A tyrosine on a strand of PhnG, a protein of the bacterial phosphonate C-P lyase system, lies where the first two helices of a 94-residue minibinder meet this target. Around it are hydrophobic side chains and arginines, and a largely polar helical stretch completes the site.

Target sequence: MPELTQRQRWMSILAHSDPAELEAHWDTLHFSAHYQLLRPTQIGLIQLQGRMEVDGPRFIVGDMTVTRAAVQLEDGTCGYSYIAGRNKPHAELCAWIDALLQTRSYFHEIWERIITPLADQQRVHREQQQQEVAASRVNFFTLVRGE

Starting binder sequence: ISAEEIRALIYMLQTAGKNGIVNMVIAAAHIAELFQEQSEEVKQEVLTRFQQHIDSVKKEGASPELLRILREIRKKLKNGEDPKASIKELAALV

Here is the predicted structure of the unmutated complex.
């Protein structure tokens, strides 16, 4: 199976980032870098139908809100984000970080100070959810069979 | 530039894994908006990476229904057809 590129990894981590966790790590950094928007940050809709991962019934969740941002650094480097929800500042920050990670000047510090801690936090959250899903499945089967 | 943007979207698609259907929907929908205006070189790159994603989720044990839908989306992009109905089918798996 092919391995993910570094950009694929940080794009995944940014796309799944919690705004408060990202902002907390970002606030520890002090940059003089600037960006400009390539286009106004936009909230759009995608229609979804879905089900809970806990083997729940299928249901219509309605439209999913997606915020998309595109930024450019002074050296022309572009960054992009497509984030579920309506949080424009978060989407812009994710796009800005995508651009900065493509630069030699900022890659190492952002990778270590932002991407690595976010990835660790996401791994911990994923492991907790897997335990909760497994517990819910056991309880569901027990209740159904116990009539 | 839209070529760099569509490359970012294909990265999002490729990282979606077996549990990332929402991100597959997001990536596929926005790829579809940008695809037809790309150069033939960029179109071929996107189609190749889309196929790599299909192959990857197949190895992860993706359902036959998911694989069928993804293949249909790729086929419609390749043929210049509108994949909207197929993207809605993908969203129905969420």
């Amino acid at each position: 199976m092919p391995e993910l590129t570094q950009r694929q990894r940080w794009m995944s981590i940014l796309a799944h980032s919690d705004p408060a966790e990202l902002e907390a790590h970002w606030d520890t950094l002090h940059f003089s870098a600037h960006y400009q928007l390539l286009r106004p940050t936009q909230i759009g809709l995608i229609q979804l139908q879905g089900r809970m991962e806990v083997d729940g019934p299928r249901f219509i969740v309605g439209d999913m809100t997606v915020t998309r941002a595109a930024v450019q650094l002074e050296d022309g480097t572009c960054g992009y984000s497509y984030i579920a929800g309506r949080n424009k500042p978060h989407a812009e920050l994710c796009a800005w970080i995508d651009a900065l990670l493509q630069t030699r000047s900022y890659f190492h510090e952002i990778w270590e100070r932002i991407i690595t801690p976010l990835a660790d936090q996401q791994r911990v959250h994923r492991e907790q959810q897997q335990q909760e899903v497994a517990a819910s499945r056991v309880n569901f089967f027990t209740l159904v069979r116990g009539e | 530039i839209s070529a760099e943007e569509i490359r970012a979207l294909i990265y999002m698609l490729q990282t979606a894994g077996k549990n990332g259907i929402v991100n597959m929907v997001i990536a596929a929908a926005h790829i579809a908006e940008l695809f037809q205006e790309q150069s033939e070189e960029v179109k071929q790159e996107v189609l190749t990476r889309f196929q790599q994603h299909i192959d990857s989720v197949k190895k992860e044990g993706a359902s036959p229904e998911l694989l069928r839908i993804l293949r249909e989306i790729r086929k419609k992009l390749k043929n210049g057809e509108d994949p909207k109905a197929s993207i809605k089918e993908l969203a129905a798996l969420v």

That tyrosine is the target's Tyr82. Each variant below is made from, and compared with, the parent sequence, meaning the best design so far. All structures and changes in binding come from computation, not from measurement.

## Variant 1: Ile1Ser and Tyr11Thr

The binder's Ile1 hydrogen-bonds through its backbone to target Tyr80, while Tyr11, in helix 1, rests against target Arg7 and Gln8. Computed binding goes up sharply with both replaced, and this becomes the parent sequence. Ser1 makes no steady contact here, but Thr11 keeps the old partners and adds target Met11. The smaller side chain may let the helices sit closer, though neither mutation is tested alone.

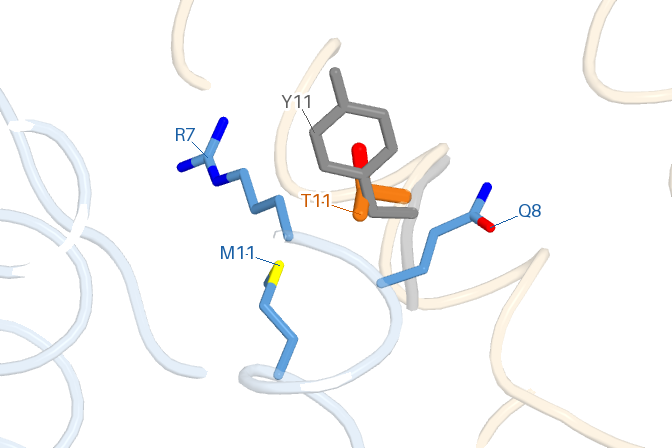
Tyr11Thr, with the old side chain in gray, the new one in orange, and target Arg7, Gln8 and Met11 in blue. The close-ups each come from a single predicted structure, whose polar contacts are dashed; the text counts only contacts that most of the models share.

## Variant 2: Glu5Asp and Thr15His

In binder helix 1, Glu5 forms a salt bridge with target Arg39, lies against Tyr80 and Tyr82, and hydrogen-bonds to Tyr82. Binder Thr15 touches target Gln8 and Ser12. The pair is predicted to be very harmful and is dropped. No reliable bound arrangement emerges, so a short aspartate and a crowded histidine are only possible causes.

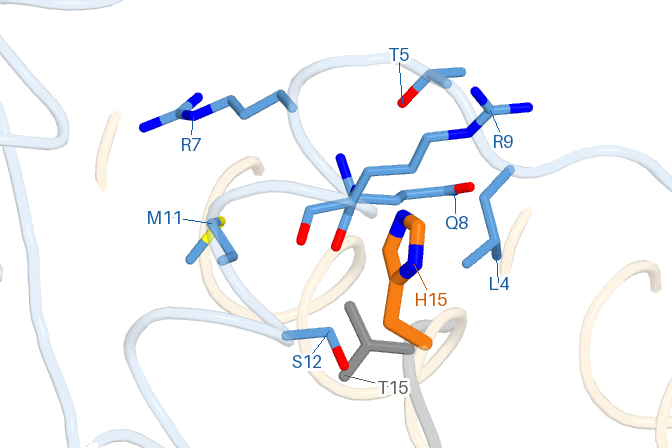
Thr15His, overlaid on the parent's pose, near target Gln8, Met11 and Ser12.

## Variant 3: Gly20Asp

Gly20, in a binder loop, has no lasting contact with the target. Aspartate is computed to be favorable and joins the parent sequence. It hydrogen-bonds to target His16, so the gain probably comes from supplying an acceptor where there was no side chain.

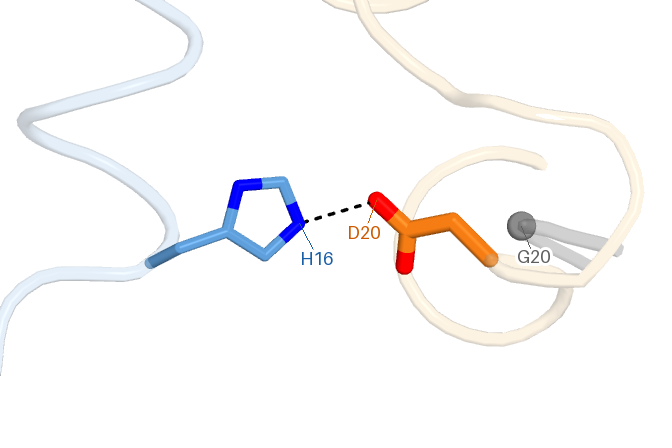
Gly20Asp beside target His16.

## Variant 4: His30Asn

His30, in binder helix 2, nestles among target Ile46, Val66, Arg68 and Tyr82. The variant is predicted to bind much more weakly, so histidine stays. Asn30 hydrogen-bonds to Arg68 and still touches Tyr82, but leaves Ile46 and Val66, and binder Ile26 also loses Ile46. A hydrogen bond apparently cannot replace the ring's broad packing.

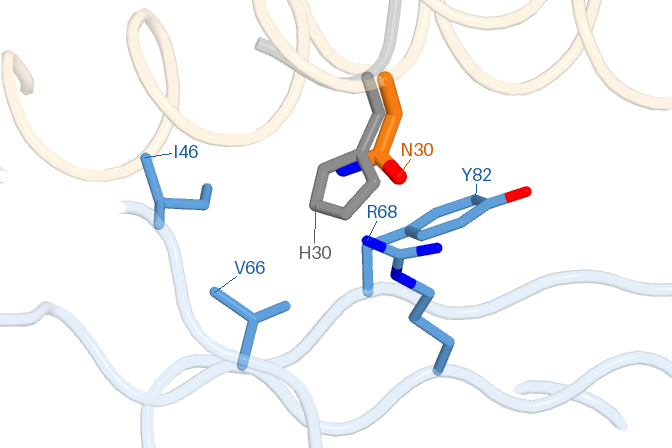
His30Asn among target Ile46, Val66, Arg68 and Tyr82.

## Variant 5: Glu5Tyr and Met12Val

Binder Glu5 and Met12 both lean on target Tyr82 from helix 1, and Glu5 also pairs with Arg39. Computed binding goes down steeply, and neither mutation is kept. The binder cannot be placed with confidence; losing the charge, or methionine's reach, could be responsible.

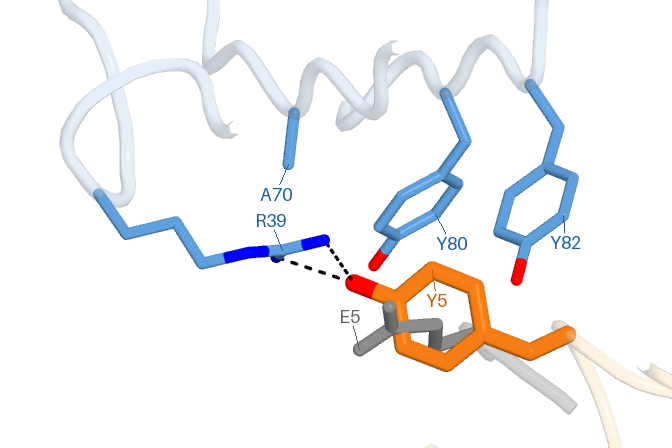
Glu5Tyr with target Arg39, Ala70, Tyr80 and Tyr82.

## Variant 6: Thr11Ser and Ile26Val

Binder Thr11 touches target Arg7, Gln8 and Met11, while Ile26 in helix 2 covers target Ile46, Met64, Val66 and Ala84. Trimming a methyl group from each is computed to be strongly unfavorable, and the parent sequence stands. Ser11 only grazes Gln8 and Met11, and Val26 meets just Val66 and Tyr82. Thinner packing seems to outweigh a new hydrogen bond from binder Lys88 to target Gln47.

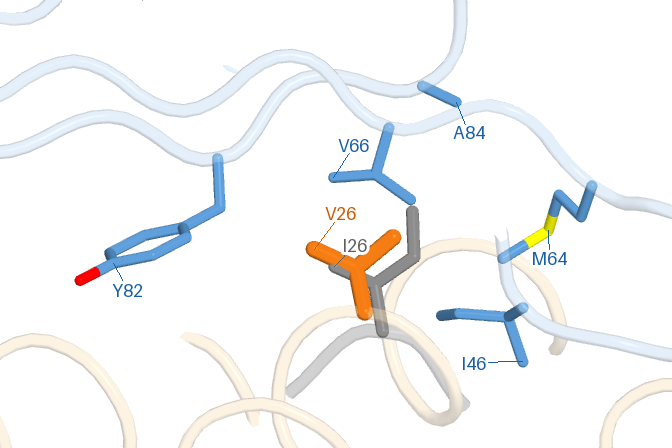
Ile26Val with target Ile46, Met64, Val66, Tyr82 and Ala84.

## Variant 7: Glu5Asp and Thr15Ser

Binder Glu5 reaches target Arg39 and the tyrosines, and Thr15 sits against target Gln8 and Ser12. Shrinking both is predicted to be very harmful, and the variant is set aside. It yields no trustworthy complex. Suspicion falls on Glu5Asp, shared with variant 2, which keeps the charge but shortens its reach.

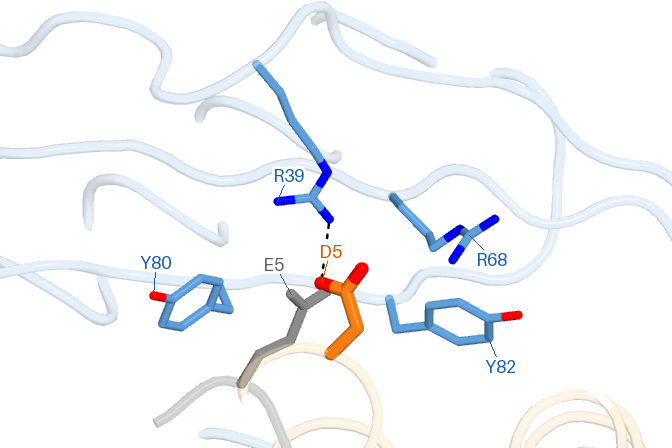
Glu5Asp with target Arg39, Arg68, Tyr80 and Tyr82.

## Variant 8: Thr15Asn and Lys88Asp

Binder Thr15 contacts target Gln8 and Ser12; Lys88, in helix 5, lies along target Leu48 and hydrogen-bonds to the Gln49 backbone. Computed binding goes far down, leaving the parent sequence unchanged. Yet Asn15 gains a hydrogen bond to the Gln8 backbone, and Asp88 a salt bridge with target Arg58. The cost may lie elsewhere, since binder Asp20 loses target His16 and binder His30 loses Val66.

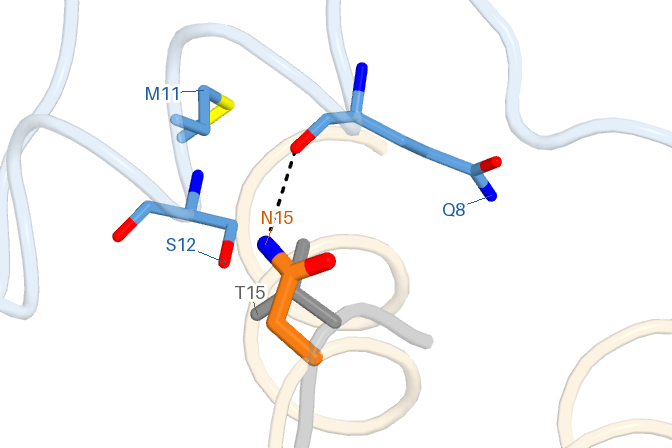
Thr15Asn with target Gln8, Met11 and Ser12.

## Variant 9: Thr11Asn and His30Gln

Binder Thr11 meets target Arg7, Gln8 and Met11, and His30 spans target Ile46, Val66, Arg68 and Tyr82. This variant is predicted to bind far more weakly and is discarded. Asn11 keeps only Gln8, now with a hydrogen bond, and Gln30 only Tyr82, while binder Ile26 and Ala29 leave Ile46. New contacts, including a salt bridge from binder Glu89 to target Arg58, apparently do not repay the lost packing.

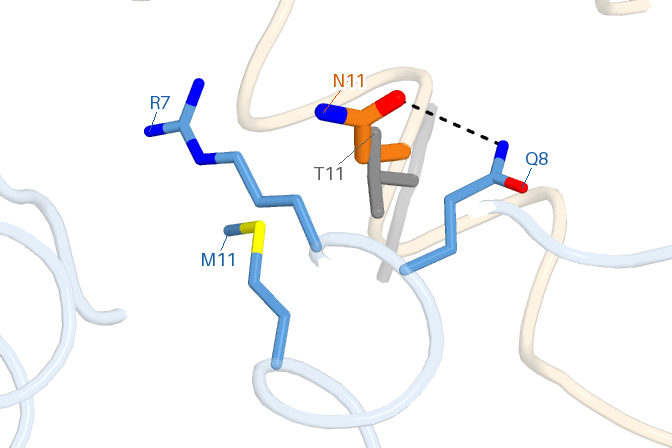
Thr11Asn with target Arg7, Gln8 and Met11.

## Variant 10: His30Arg

The ring of binder His30 lies against target Arg68 as well as Ile46, Val66 and Tyr82. Arginine is computed to be highly unfavorable and is not adopted. Its positive charge lands near target Arg39 and Arg68, and the likely repulsion may explain why helix 2 loses contacts with target Ile46 and Met64.

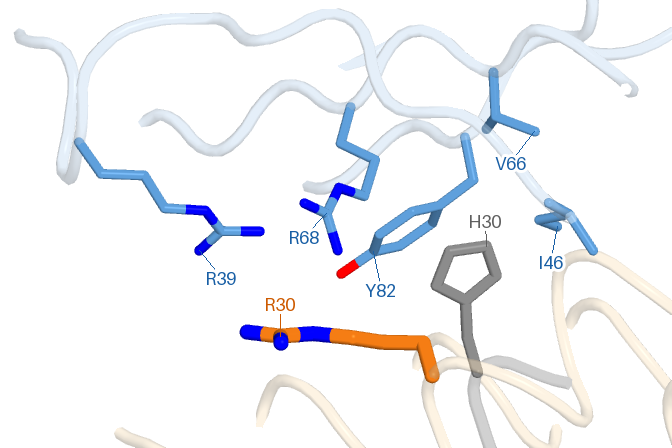
His30Arg with target Arg39, Ile46, Val66, Arg68 and Tyr82.

## Variant 11: Glu5Asp and Glu89Asp

Binder Glu5 bridges to target Arg39, whereas Glu89 in helix 5 has no steady partner. Shortening both sends computed binding far down, so both glutamates remain. The binding mode is uncertain, but position 5 is the likelier cause, having contacts to lose.

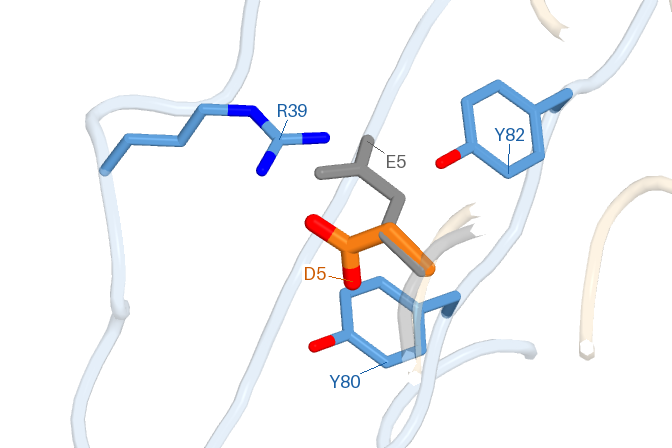
Glu5Asp, overlaid on the parent's pose, with target Arg39, Tyr80 and Tyr82.

## Variant 12: Glu5Ile and Met12Val

Binder Glu5 hydrogen-bonds to target Tyr82, which binder Met12 also touches. The branched replacements are predicted to be very harmful and are rejected. No dependable complex results. Isoleucine cannot make glutamate's polar bonds, though the valine may share the blame.

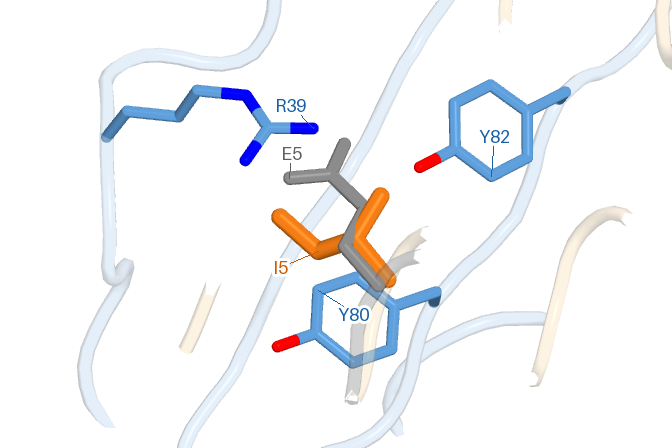
Glu5Ile, overlaid on the parent's pose, with target Arg39, Tyr80 and Tyr82.

## Variant 13: Glu4Ile and Gln14Leu

In binder helix 1, Glu4 brushes target Cys78 and Tyr80, and Gln14 touches and hydrogen-bonds to target Gln8. The pair is computed to be unfavorable and is not kept. Ile4 remains peripheral, while Leu14 touches Gln8 without the hydrogen bond, a plausible source of the loss.

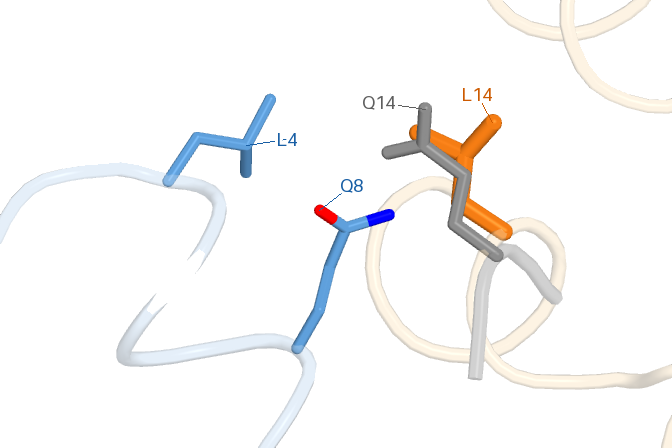
Gln14Leu with target Leu4 and Gln8.

## Variant 14: Val25Asp and Glu33Asp

In binder helix 2, Val25 sits among target Ile46, Leu48 and Met64, and Glu33 forms a salt bridge with target Arg68. Predicted to bind much more weakly, the variant is dropped. Its placement is unresolved, but burying a charge among hydrophobic groups and shortening a salt-bridge partner could both hurt.

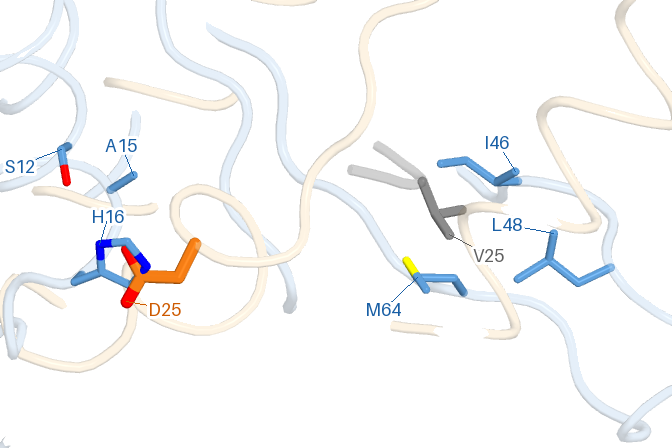
Val25Asp, overlaid on the parent's pose, with target Ile46, Leu48 and Met64.

## Variant 15: Glu5Met

Only binder Glu5 changes here, the partner of target Arg39, Tyr80 and Tyr82. Methionine is predicted to be very harmful, so glutamate stays. The binder no longer settles convincingly on the target. Because methionine offers similar length, this isolated mutation suggests that the carboxylate itself matters.

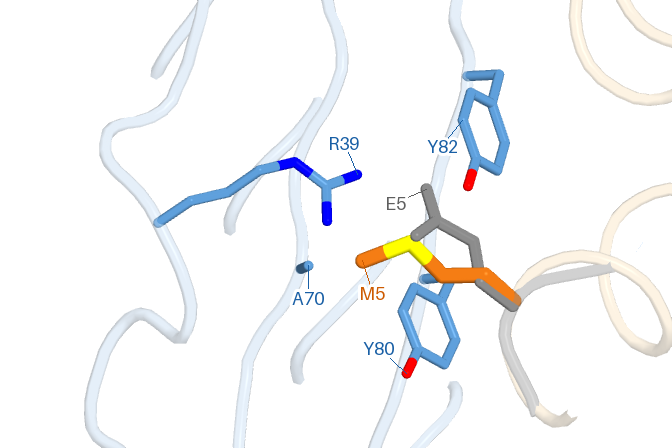
Glu5Met, overlaid on the parent's pose, with target Arg39, Ala70, Tyr80 and Tyr82.

## Variant 16: Glu5Arg and Ala92Gly

Binder Glu5 pairs with target Arg39, while Ala92 in helix 5 has no stable contact in the parent sequence. Computed binding goes down heavily, and neither mutation is retained. There is no reliable structure to inspect, but arginine would be expected to repel Arg39, and glycine may loosen the helix.

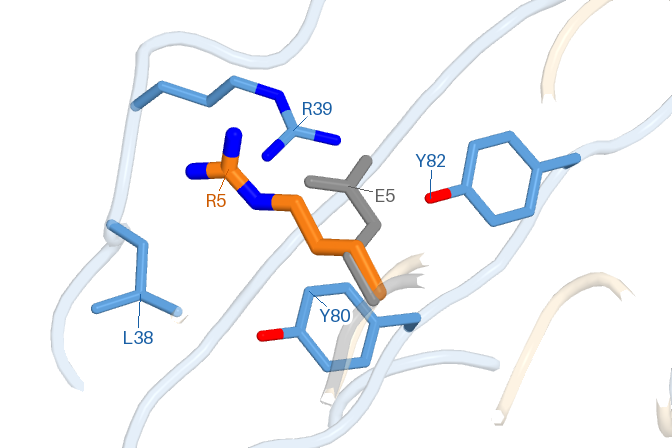
Glu5Arg, overlaid on the parent's pose, with target Leu38, Arg39, Tyr80 and Tyr82.

## Variant 17: Thr15Gly and Lys88Ser

Binder Thr15 rests on target Gln8 and Ser12, and Lys88 engages target Leu48 and the Gln49 backbone. Together the mutations are predicted to be helpful, and both are kept. The Gly15 backbone hydrogen-bonds to Ser12, while Ser88 preserves lysine's contacts and also lies against Gln49. Binder Glu4, Ile26 and Lys84 settle against target Tyr80, Tyr82 and Gln49, respectively. Smaller residues may allow a closer approach, though neither can be credited alone.

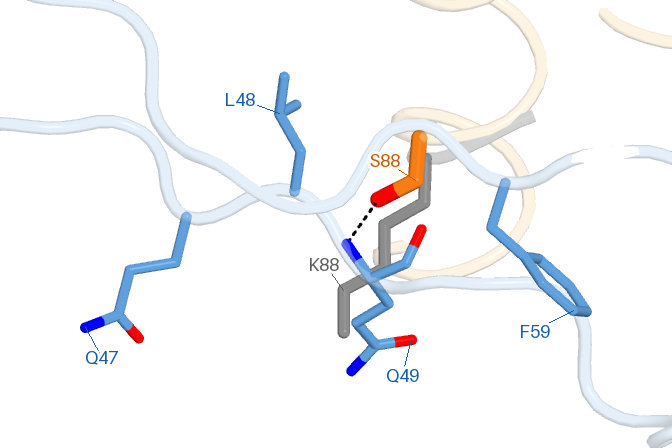
Lys88Ser with target Gln47, Leu48, Gln49 and Phe59.

## The design and its target

Variant 17 is the best overall and is predicted to bind far more tightly than the start. It carries Ile1Ser, Tyr11Thr, Thr15Gly, Gly20Asp and Lys88Ser, and its interface is modelled with confidence.

Final binder sequence: SSAEEIRALITMLQGAGKNDIVNMVIAAAHIAELFQEQSEEVKQEVLTRFQQHIDSVKKEGASPELLRILREIRKKLKNGEDPKASISELAALV

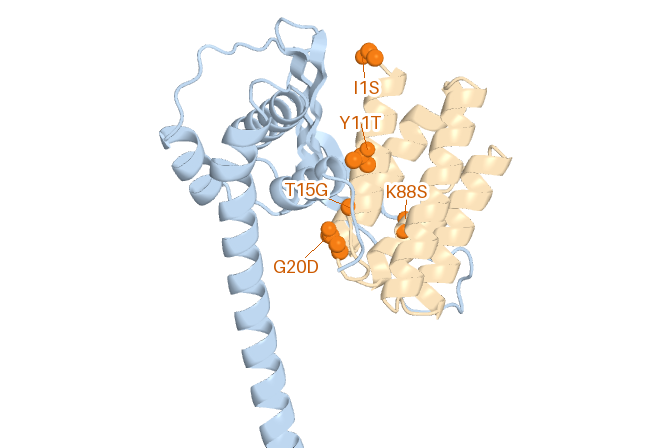
The final complex, with the target in pale blue, the binder in pale orange, and side chains that differ from the start as orange spheres.

The predictions most clearly favor glutamate at binder position 5, facing target Arg39, Tyr80 and Tyr82; histidine at 30, against Ile46, Val66 and Tyr82; and aspartate at 20, reaching His16. Single mutations support each choice.

Paired mutations point more tentatively to hydrophobic Met12, Val25 and Ile26 over the target's strands, Gln14 toward target Gln8, and Glu33 toward target Arg68. They also favor threonine at 11, glycine at 15 and serine at 88.

The predictions argue against shortening or neutralizing binder Glu5, placing positive charge near target Arg39 and Arg68, putting an acid in the hydrophobic patch, and trading broad packing for scattered new polar bonds.